# Nanobody substitutions at the surface of a Eubacterium metal-dependent transcriptional regulator

Target regulator: MSNYSAGENYLKAILILHQRLDKVRKTDIADFLGYTKASVSYMIKLLEESDLVSVKSNNVCLTQTGLKRALNIYERYLRIRDFLVYFLGISTQTAERDACRLEHVLSVETFEALKMKEMTA

Starting nanobody (VHH): QGQLVESGGGLVQPGGSLRLSCADAGDFSDDYIYAWYRQAPGKERELVARILSSGSTYYADFVKGRFTISRDNAKSTLYLQMNSLKPEDTAMYYCARKNLVNPEERYWGQGTRVTVSA

Modelled complex:
């Protein structure tokens, strides 16, 4: 998986965690993604340098740019997951795992075709 | 700024329906997540439902199938349609807004009371 894909997984995780928690710490992200604290700390630093994340009082927050990116990624993820579950009958756990991978590799053409199938069913 | 006003609560019989409204004095923003929480006497406040700017929703297990959260961006208003109400749904219902860019900014409405009794 490319560095671009890894960074997008972090932005999505941060968005999801802020829907559940008042503060999102690096340890929360590590637990959610199943990564080491060192790996998380390194990636958060890269995301800060790219102006996608801001850390305030140990709370990992999205910048305005990061939030726009995270919302787009999350919407793509959800549409793919729902297609796998609803149209293909894939278990939720498998669909979540597969959607997470597919969201980074699908072409715009393929994703738009998938959306059209969801609309016509 | 940051004012949320709930309405629509009241007394209803079991099996009945209510529609809660929450007007946000400001315009809705992509930065905000909106939610309904409830608090029964002697219990902690609990999430009922939430909605993202994309329209993506989440419901607590106890309310799936009976309640529907929605938003009207033109009116800056959040709704909770509650059907098949049970006595266990009796609580104060609160509208909440959280700024996803500044997550420590969280605002609560004053609450609207829902009472479900025979």
């Amino acid at each position: 998986m490319s560095n671009y894909s890894a960074g997008e997984n972090y932005l999505k995780a941060i968005l999801i965690l802020h829907q559940r928690l008042d503060k999102v710490r690096k340890t929360d992200i590590a637990d959610f993604l199943g990564y080491t604290k060192a790996s998380v700390s390194y990636m958060i630093k890269l995301l800060e340098e790219s102006d996608l994340v801001s850390v305030k009082s140990n709370n990992v927050c999205l910048t305005q740019t990061g939030l726009k990116r995270a919302l787009n990624i999350y919407e793509r993820y959800l549409r793919i997951r729902d297609f796998l579950v609803y149209f293909l009958g894939i278990s939720t756990q498998t669909a979540e795992r597969d959607a997470c991978r597919l969201e980074h590799v699908l072409s715009v053409e393929t994703f738009e075709a998938l959306k059209m199938k969801e609309m016509t069913a | 700024q940051g004012q949320l006003v709930e309405s629509g609560g009241g007394l209803v019989q079991p099996g009945g329906s209510l529609r809660l409204s929450c007007a946000d004095a400001g315009d809705f923003s992509d930065d905000y997540i909106y939610a309904w929480y409830r608090q029964a006497p002697g219990k902690e406040r609990e999430l009922v439902a939430r909605i993202l700017s994309s329209g993506s929703t989440y419901y607590a297990d106890f309310v799936k199938g009976r309640f529907t959260i929605s938003r009207d961006n033109a009116k800056s208003t959040l709704y909770l349609q509650m059907n098949s109400l049970k006595p266990e749904d009796t609580a104060m219902y609160y509208c909440a807004r959280k700024n996803l860019v500044n997550p420590e900014e969280r605002y609560w409405g004053q609450g609207t009371r829902v009472t479900v009794s025979a």

The site comprised the target's helical residues His18 to Arg20, the adjoining loop at Leu21 and Asp22, and a second region running from Lys56 into the helix bearing Gln64 and Tyr74. Residues are numbered sequentially along each chain, without an antibody numbering scheme. All structures and effects reported here were computed, not measured. Each variant was compared with the reference, the best design up to that point, beginning with the starting nanobody.

## 1. R50I and R106Q

In the R50I/R106Q variant, the binder's predicted hold on the target was weaker. Binder Arg50 had rested against target Gln19, and binder Arg106 had formed a salt bridge with target Asp22. The variant could not be placed reliably. Removing positive charge near Asp22 was a plausible cause, although neither substitution was isolated.

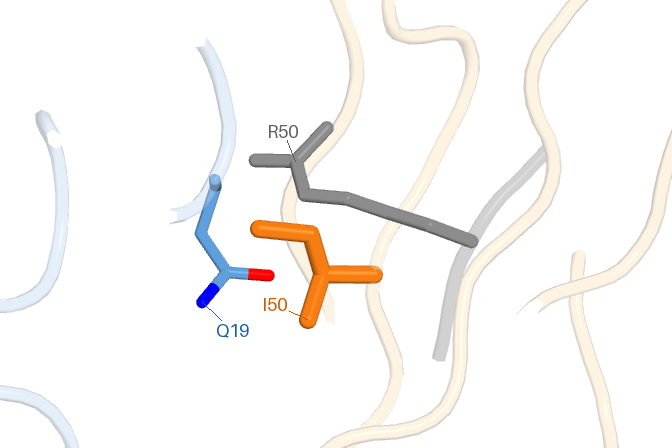
R50I beside target Gln19, with the old side chain gray, the new one orange and target residues blue. Only one of the repeated predictions is pictured each time, with dashes for its possible hydrogen bonds; only those that persist from model to model count as bonds in the text.

## 2. V101Y and R106S

For the V101Y/R106S variant, the computed strength of binding shrank sharply. Binder Val101 had lain against target Thr63 and Gln64. Tyrosine added bulk there, while serine could not preserve the salt bridge to target Asp22. No dependable binding geometry emerged.

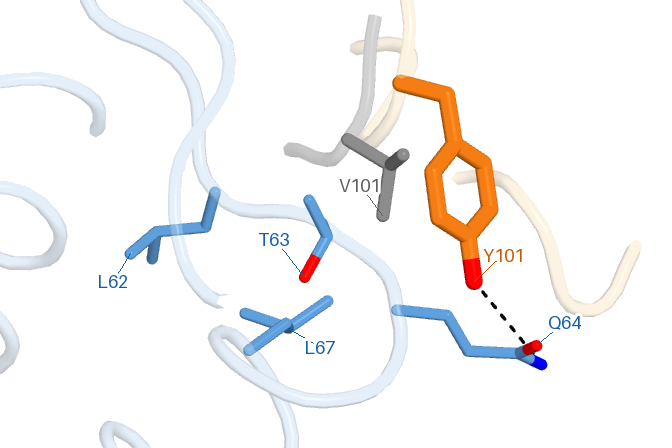
V101Y with target Leu62, Thr63, Gln64 and Leu67.

## 3. V101Y

For V101Y alone, the predicted outcome was a large loss of affinity. Placement was uncertain even with binder Arg106 intact, so the tyrosine sufficed to do harm. The surface at target Thr63 and Gln64 probably suited a compact side chain better than an aromatic ring.

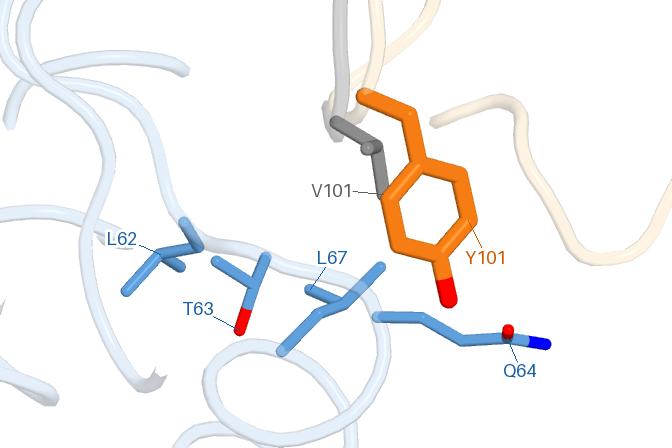
V101Y near target Leu62, Thr63, Gln64 and Leu67.

## 4. K98S

The K98S variant's predicted affinity for the target decreased. Lys98, in the binder's CDR3, had hydrogen-bonded to the backbone of target Leu21. Serine was probably too short to reach it, though the modelled complex was too uncertain to confirm this.

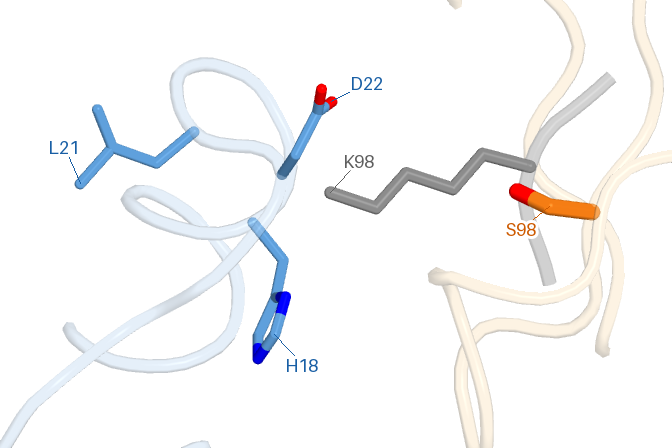
K98S with target His18, Leu21 and Asp22.

## 5. K98I

K98I pushed predicted binding downward, and no clear binding mode appeared. The isoleucine side chain cannot hydrogen-bond to the backbone of target Leu21. Together with K98S, this suggested that the position needed both reach and a hydrogen-bond donor.

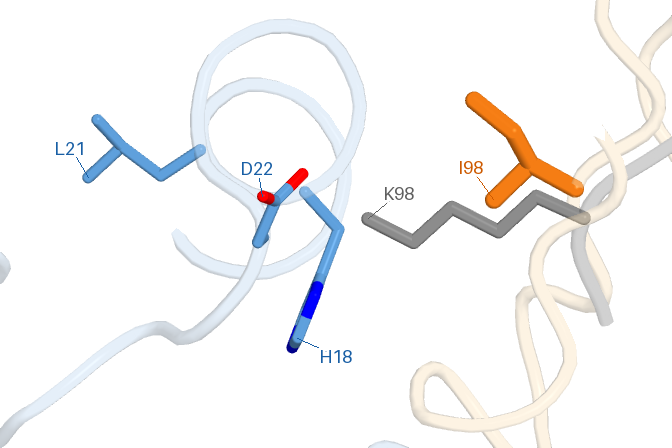
K98I with target His18, Leu21 and Asp22.

## 6. I33Y and R106Y

In the I33Y/R106Y variant, the modelled hold on the target was much weaker. Ile33, in the binder's CDR1, had contacted target Gln19. Crowding there or loss of the charge pairing between binder Arg106 and target Asp22 could have been responsible, but the variant's placement was unreliable.

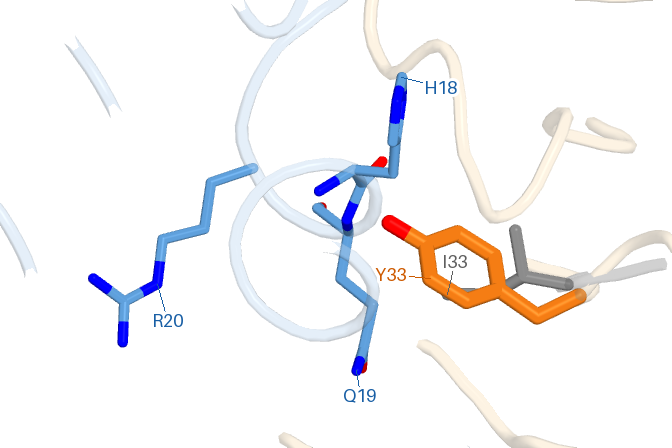
I33Y, overlaid on the earlier design's pose, with target His18, Gln19 and Arg20.

## 7. S54V

For the S54V variant, the predicted strength of binding grew. Ser54, in the binder's CDR2, had only grazed target Glu75, whereas valine settled against target Leu71. Binder Arg50 also gained a salt bridge to target Asp22, and binder Ser56 gained hydrogen bonds to target Gln19 and Tyr74. A nonpolar foothold on the helix may have seated the loop better for these polar interactions. This variant became the reference.

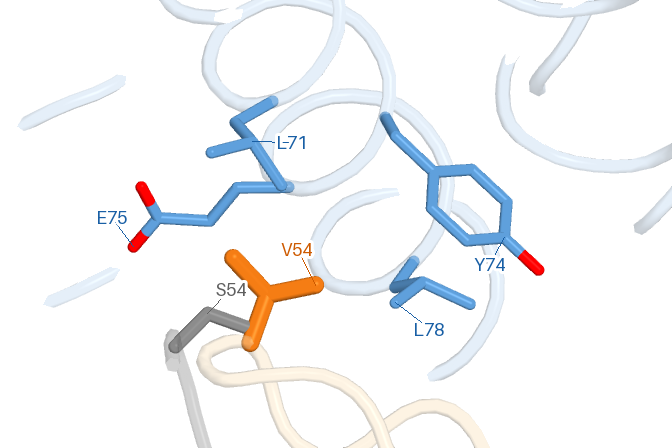
S54V with target Leu71, Tyr74, Glu75 and Leu78.

## 8. Y58T and K98R

For Y58T with K98R, the predicted outcome was a gain of affinity. Binder Tyr58 had leaned on target Arg20, while threonine met Gln19. Binder Lys98 had hydrogen-bonded to target His18 and the backbone of Leu21 and Asp22; arginine engaged the backbone of His18 and Leu21. Binder Ser56 gained a backbone hydrogen bond to target Gln19, and binder Arg50 lost its bond to the target's His18 backbone.

Arginine's broad guanidinium group suits backbone carbonyls, which may have helped, but neither substitution could be credited alone. Both were carried forward.

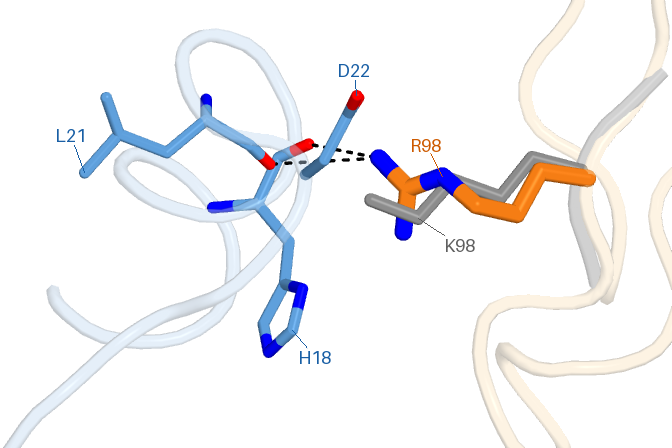
K98R with target His18, Leu21 and Asp22.

## 9. L52M and R98F

The L52M/R98F variant's computed affinity decreased greatly. Methionine kept the contacts of binder Leu52 with target Leu15, Gln19 and Tyr74. Phenylalanine lost arginine's hydrogen bonds and merely brushed target His18. Binder Ile33, Val54 and Val101 also lost packing against target Gln19, Leu71 and Leu67, respectively, suggesting a wider loosening.

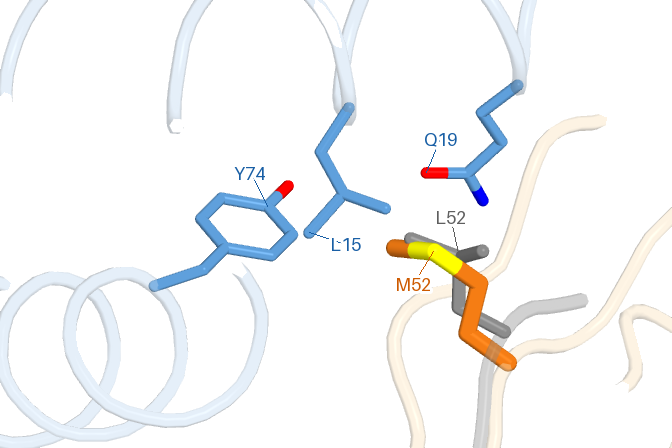
L52M with target Leu15, Gln19 and Tyr74.

## 10. R50Y and L52F

R50Y with L52F pushed predicted binding steeply downward, leaving no trustworthy arrangement of the complex. Binder Arg50 had hydrogen-bonded to the backbone of target Gln19 and Arg20 and paired with Asp22. Tyrosine lacked that charge, and phenylalanine may have fitted poorly in place of binder Leu52.

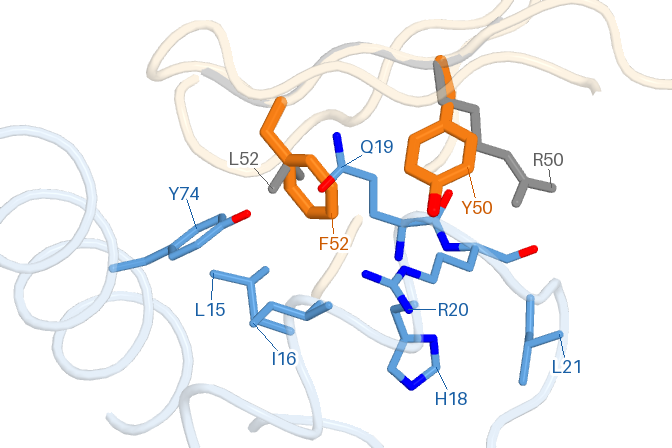
L52F and R50Y, overlaid on the earlier design's pose, with target residues including Leu15, Gln19, Arg20 and Tyr74.

## 11. L52Y

In the L52Y variant, the binder's expected hold was far weaker. Binder Leu52 had nestled among target Leu15, Gln19 and Tyr74. The variant could not be positioned with confidence, consistent with a space that accepted leucine but not a larger, rigid ring.

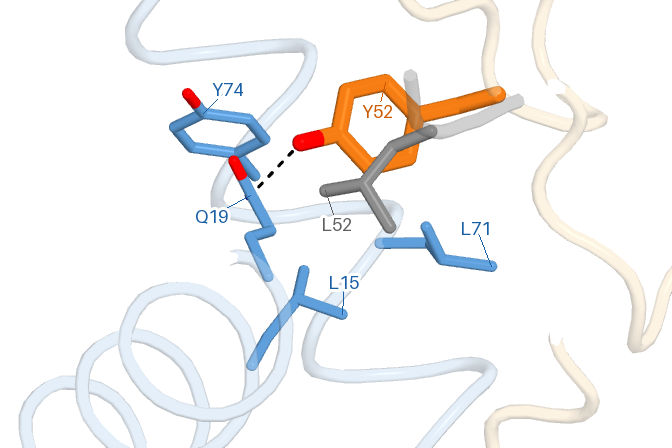
L52Y with target Leu15, Gln19, Leu71 and Tyr74.

## 12. I33Q and R98H

For the I33Q/R98H variant, the modelled strength of binding shrank markedly. Binder Ile33 had packed against target Gln19, whereas glutamine only skimmed His18 and Gln19. Histidine, shorter than arginine, made no persistent target contact. Lost packing and lost backbone hydrogen bonds may both have mattered.

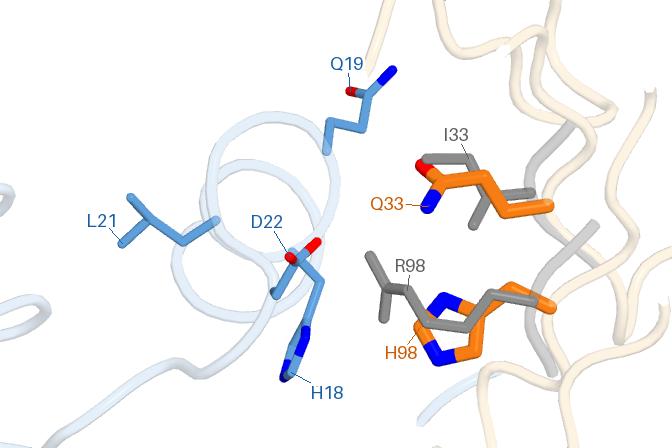
I33Q and R98H with target His18, Gln19, Leu21 and Asp22.

## 13. L52H and V101A

For L52H with V101A, the predicted outcome was a large loss of affinity, with no well-defined binding mode. Histidine put a polar ring where leucine had met target Leu15, Gln19 and Tyr74. Alanine offered less surface than valine to target Thr63, Gln64 and Leu67. Either could have weakened packing.

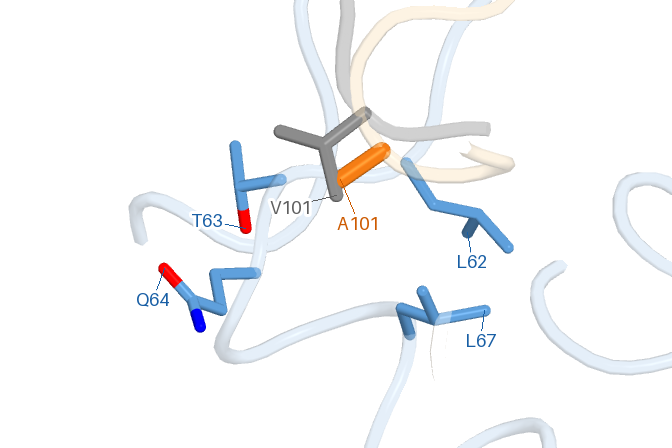
V101A with target Leu62, Thr63, Gln64 and Leu67.

## 14. S56L and R98I

The S56L/R98I variant's predicted affinity decreased sharply. At binder position 56, leucine contacted target Ile16, Gln19 and Tyr74 and kept the backbone bond to Gln19, but gave up serine's side-chain hydrogen bonds. Binder Ile98 found no stable partner. Despite some new contacts elsewhere, binder Ile33 and Leu52 lost packing on target Gln19. Added nonpolar surface apparently did not compensate.

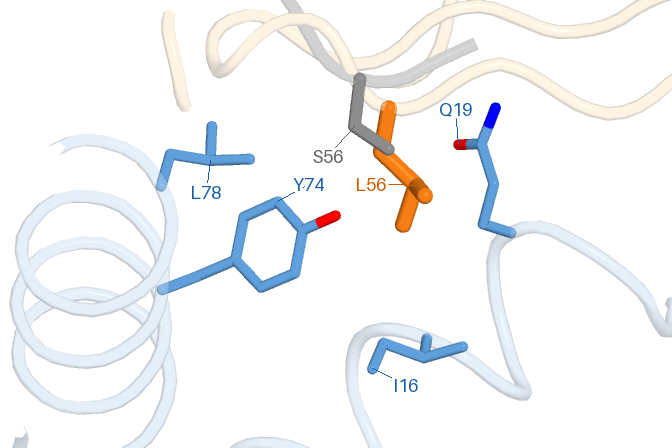
S56L with target Ile16, Gln19, Tyr74 and Leu78.

## 15. T57I and R98L

T57I with R98L pushed computed binding far downward. Binder Thr57 had scarcely reached target Gln19, and isoleucine made no lasting contact. Binder Leu98 only grazed target His18, and binder Ser56 lost its backbone bond to target Gln19. Losing arginine's hydrogen bonds seemed the likelier cause, although it was not isolated.

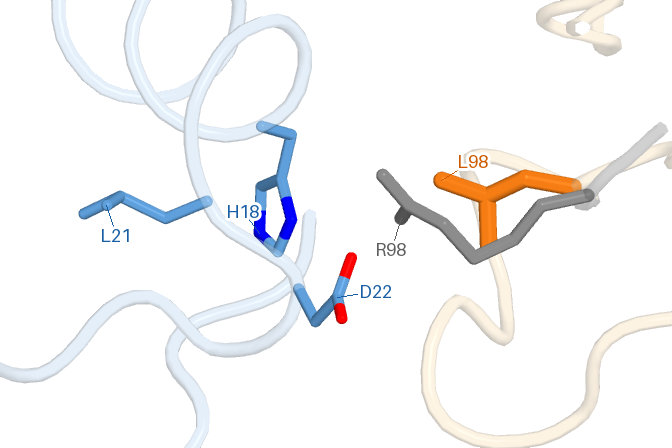
R98L with target His18, Leu21 and Asp22.

## 16. R98F

In the R98F variant, the predicted hold on the target was weaker. Hydrogen bonds to the backbone of target His18 and Leu21 gave way to a marginal contact with His18. Binder Arg50 picked up a bond to that residue's backbone, evidently without making up the difference. The decline was smaller than in variant 9, suggesting that L52M had added to that loss.

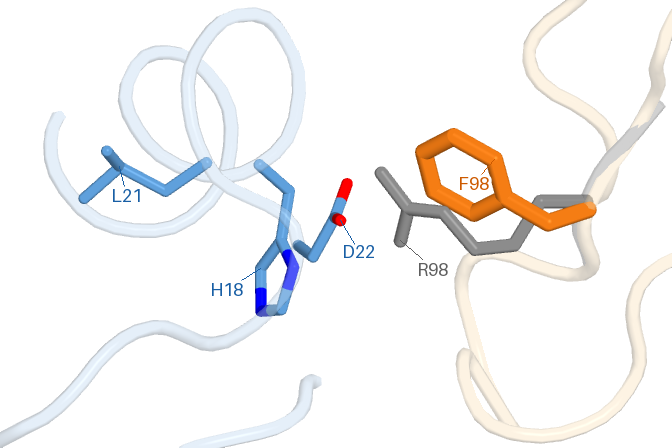
R98F with target His18, Leu21 and Asp22.

## 17. I33L and T58Y

For the I33L/T58Y variant, the expected strength of binding grew. Leucine preserved the packing of binder position 33 against target Gln19. The restored binder Tyr58 spanned target Gln19 and Arg20, where threonine had met only Gln19. The broader ring may have helped, but its effect could not be separated from leucine's. Both substitutions entered the reference.

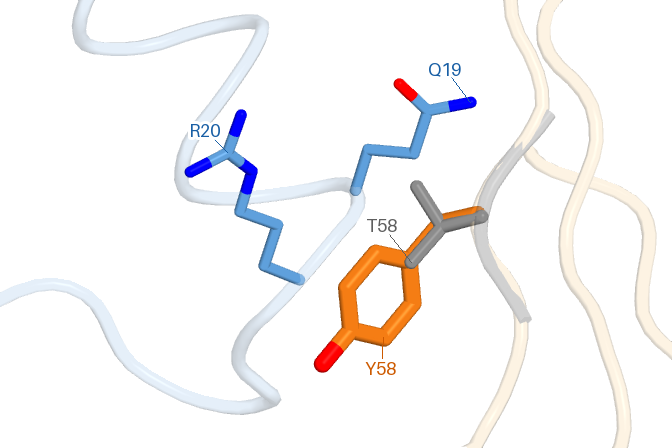
T58Y with target Gln19 and Arg20.

## 18. Y58Q and V101Y

For Y58Q with V101Y, the predicted outcome was a large loss of affinity. Glutamine kept only glancing contact with target Gln19 and Arg20. Binder Tyr101 still met target Thr63 and Gln64 but lost Leu67. Binder Asp31 lost its hydrogen bond to target Gln64, and binder Arg50 its packing on target Gln19. The result echoed variant 3, though Y58Q may also have contributed.

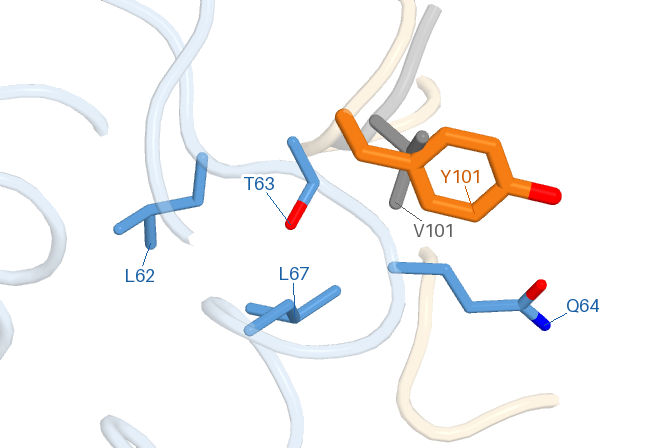
V101Y beside target Leu62, Thr63, Gln64 and Leu67.

## Final design and target preferences

The best design overall was variant 17: QGQLVESGGGLVQPGGSLRLSCADAGDFSDDYLYAWYRQAPGKERELVARILSVGSTYYADFVKGRFTISRDNAKSTLYLQMNSLKPEDTAMYYCARRNLVNPEERYWGQGTRVTVSA

It differed from the start by I33L, S54V and K98R. Its predicted binding was far better, and its interface was modelled with moderate confidence.

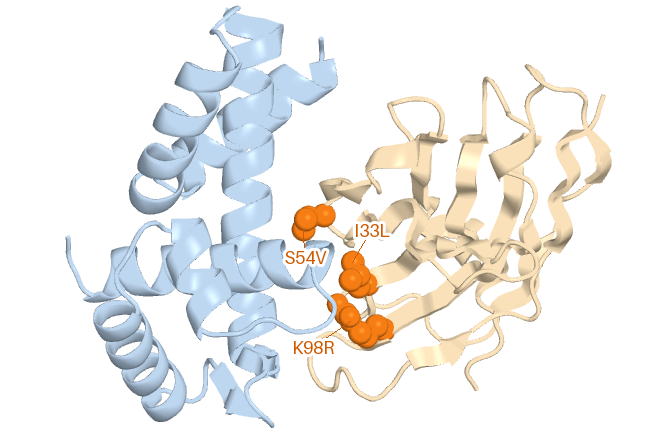
The final complex, with the target pale blue, the binder pale orange and the side chains changed by I33L, S54V and K98R as orange spheres.

The predictions favored long, positively charged donors around the target's His18 to Asp22 segment: binder Arg98 for the backbone, and binder Arg50 and Arg106 for the aspartate. They favored aliphatic packing elsewhere, with binder Leu33 and Leu52 around target Gln19, binder Val54 on the helix from target Leu71 to Leu78, and binder Val101 against target Thr63, Gln64 and Leu67. Hydrogen bonds from binder Asp31 and Ser56, and packing by binder Tyr58, Leu100 and Pro103, completed the interface.

The predictions disfavored tyrosine at binder positions 52 and 101, and short or nonpolar side chains at 98. Replacing binder Arg50, Ser56 or Arg106, or placing tyrosine or glutamine at 33, also appeared unfavorable, although that evidence came only from paired substitutions.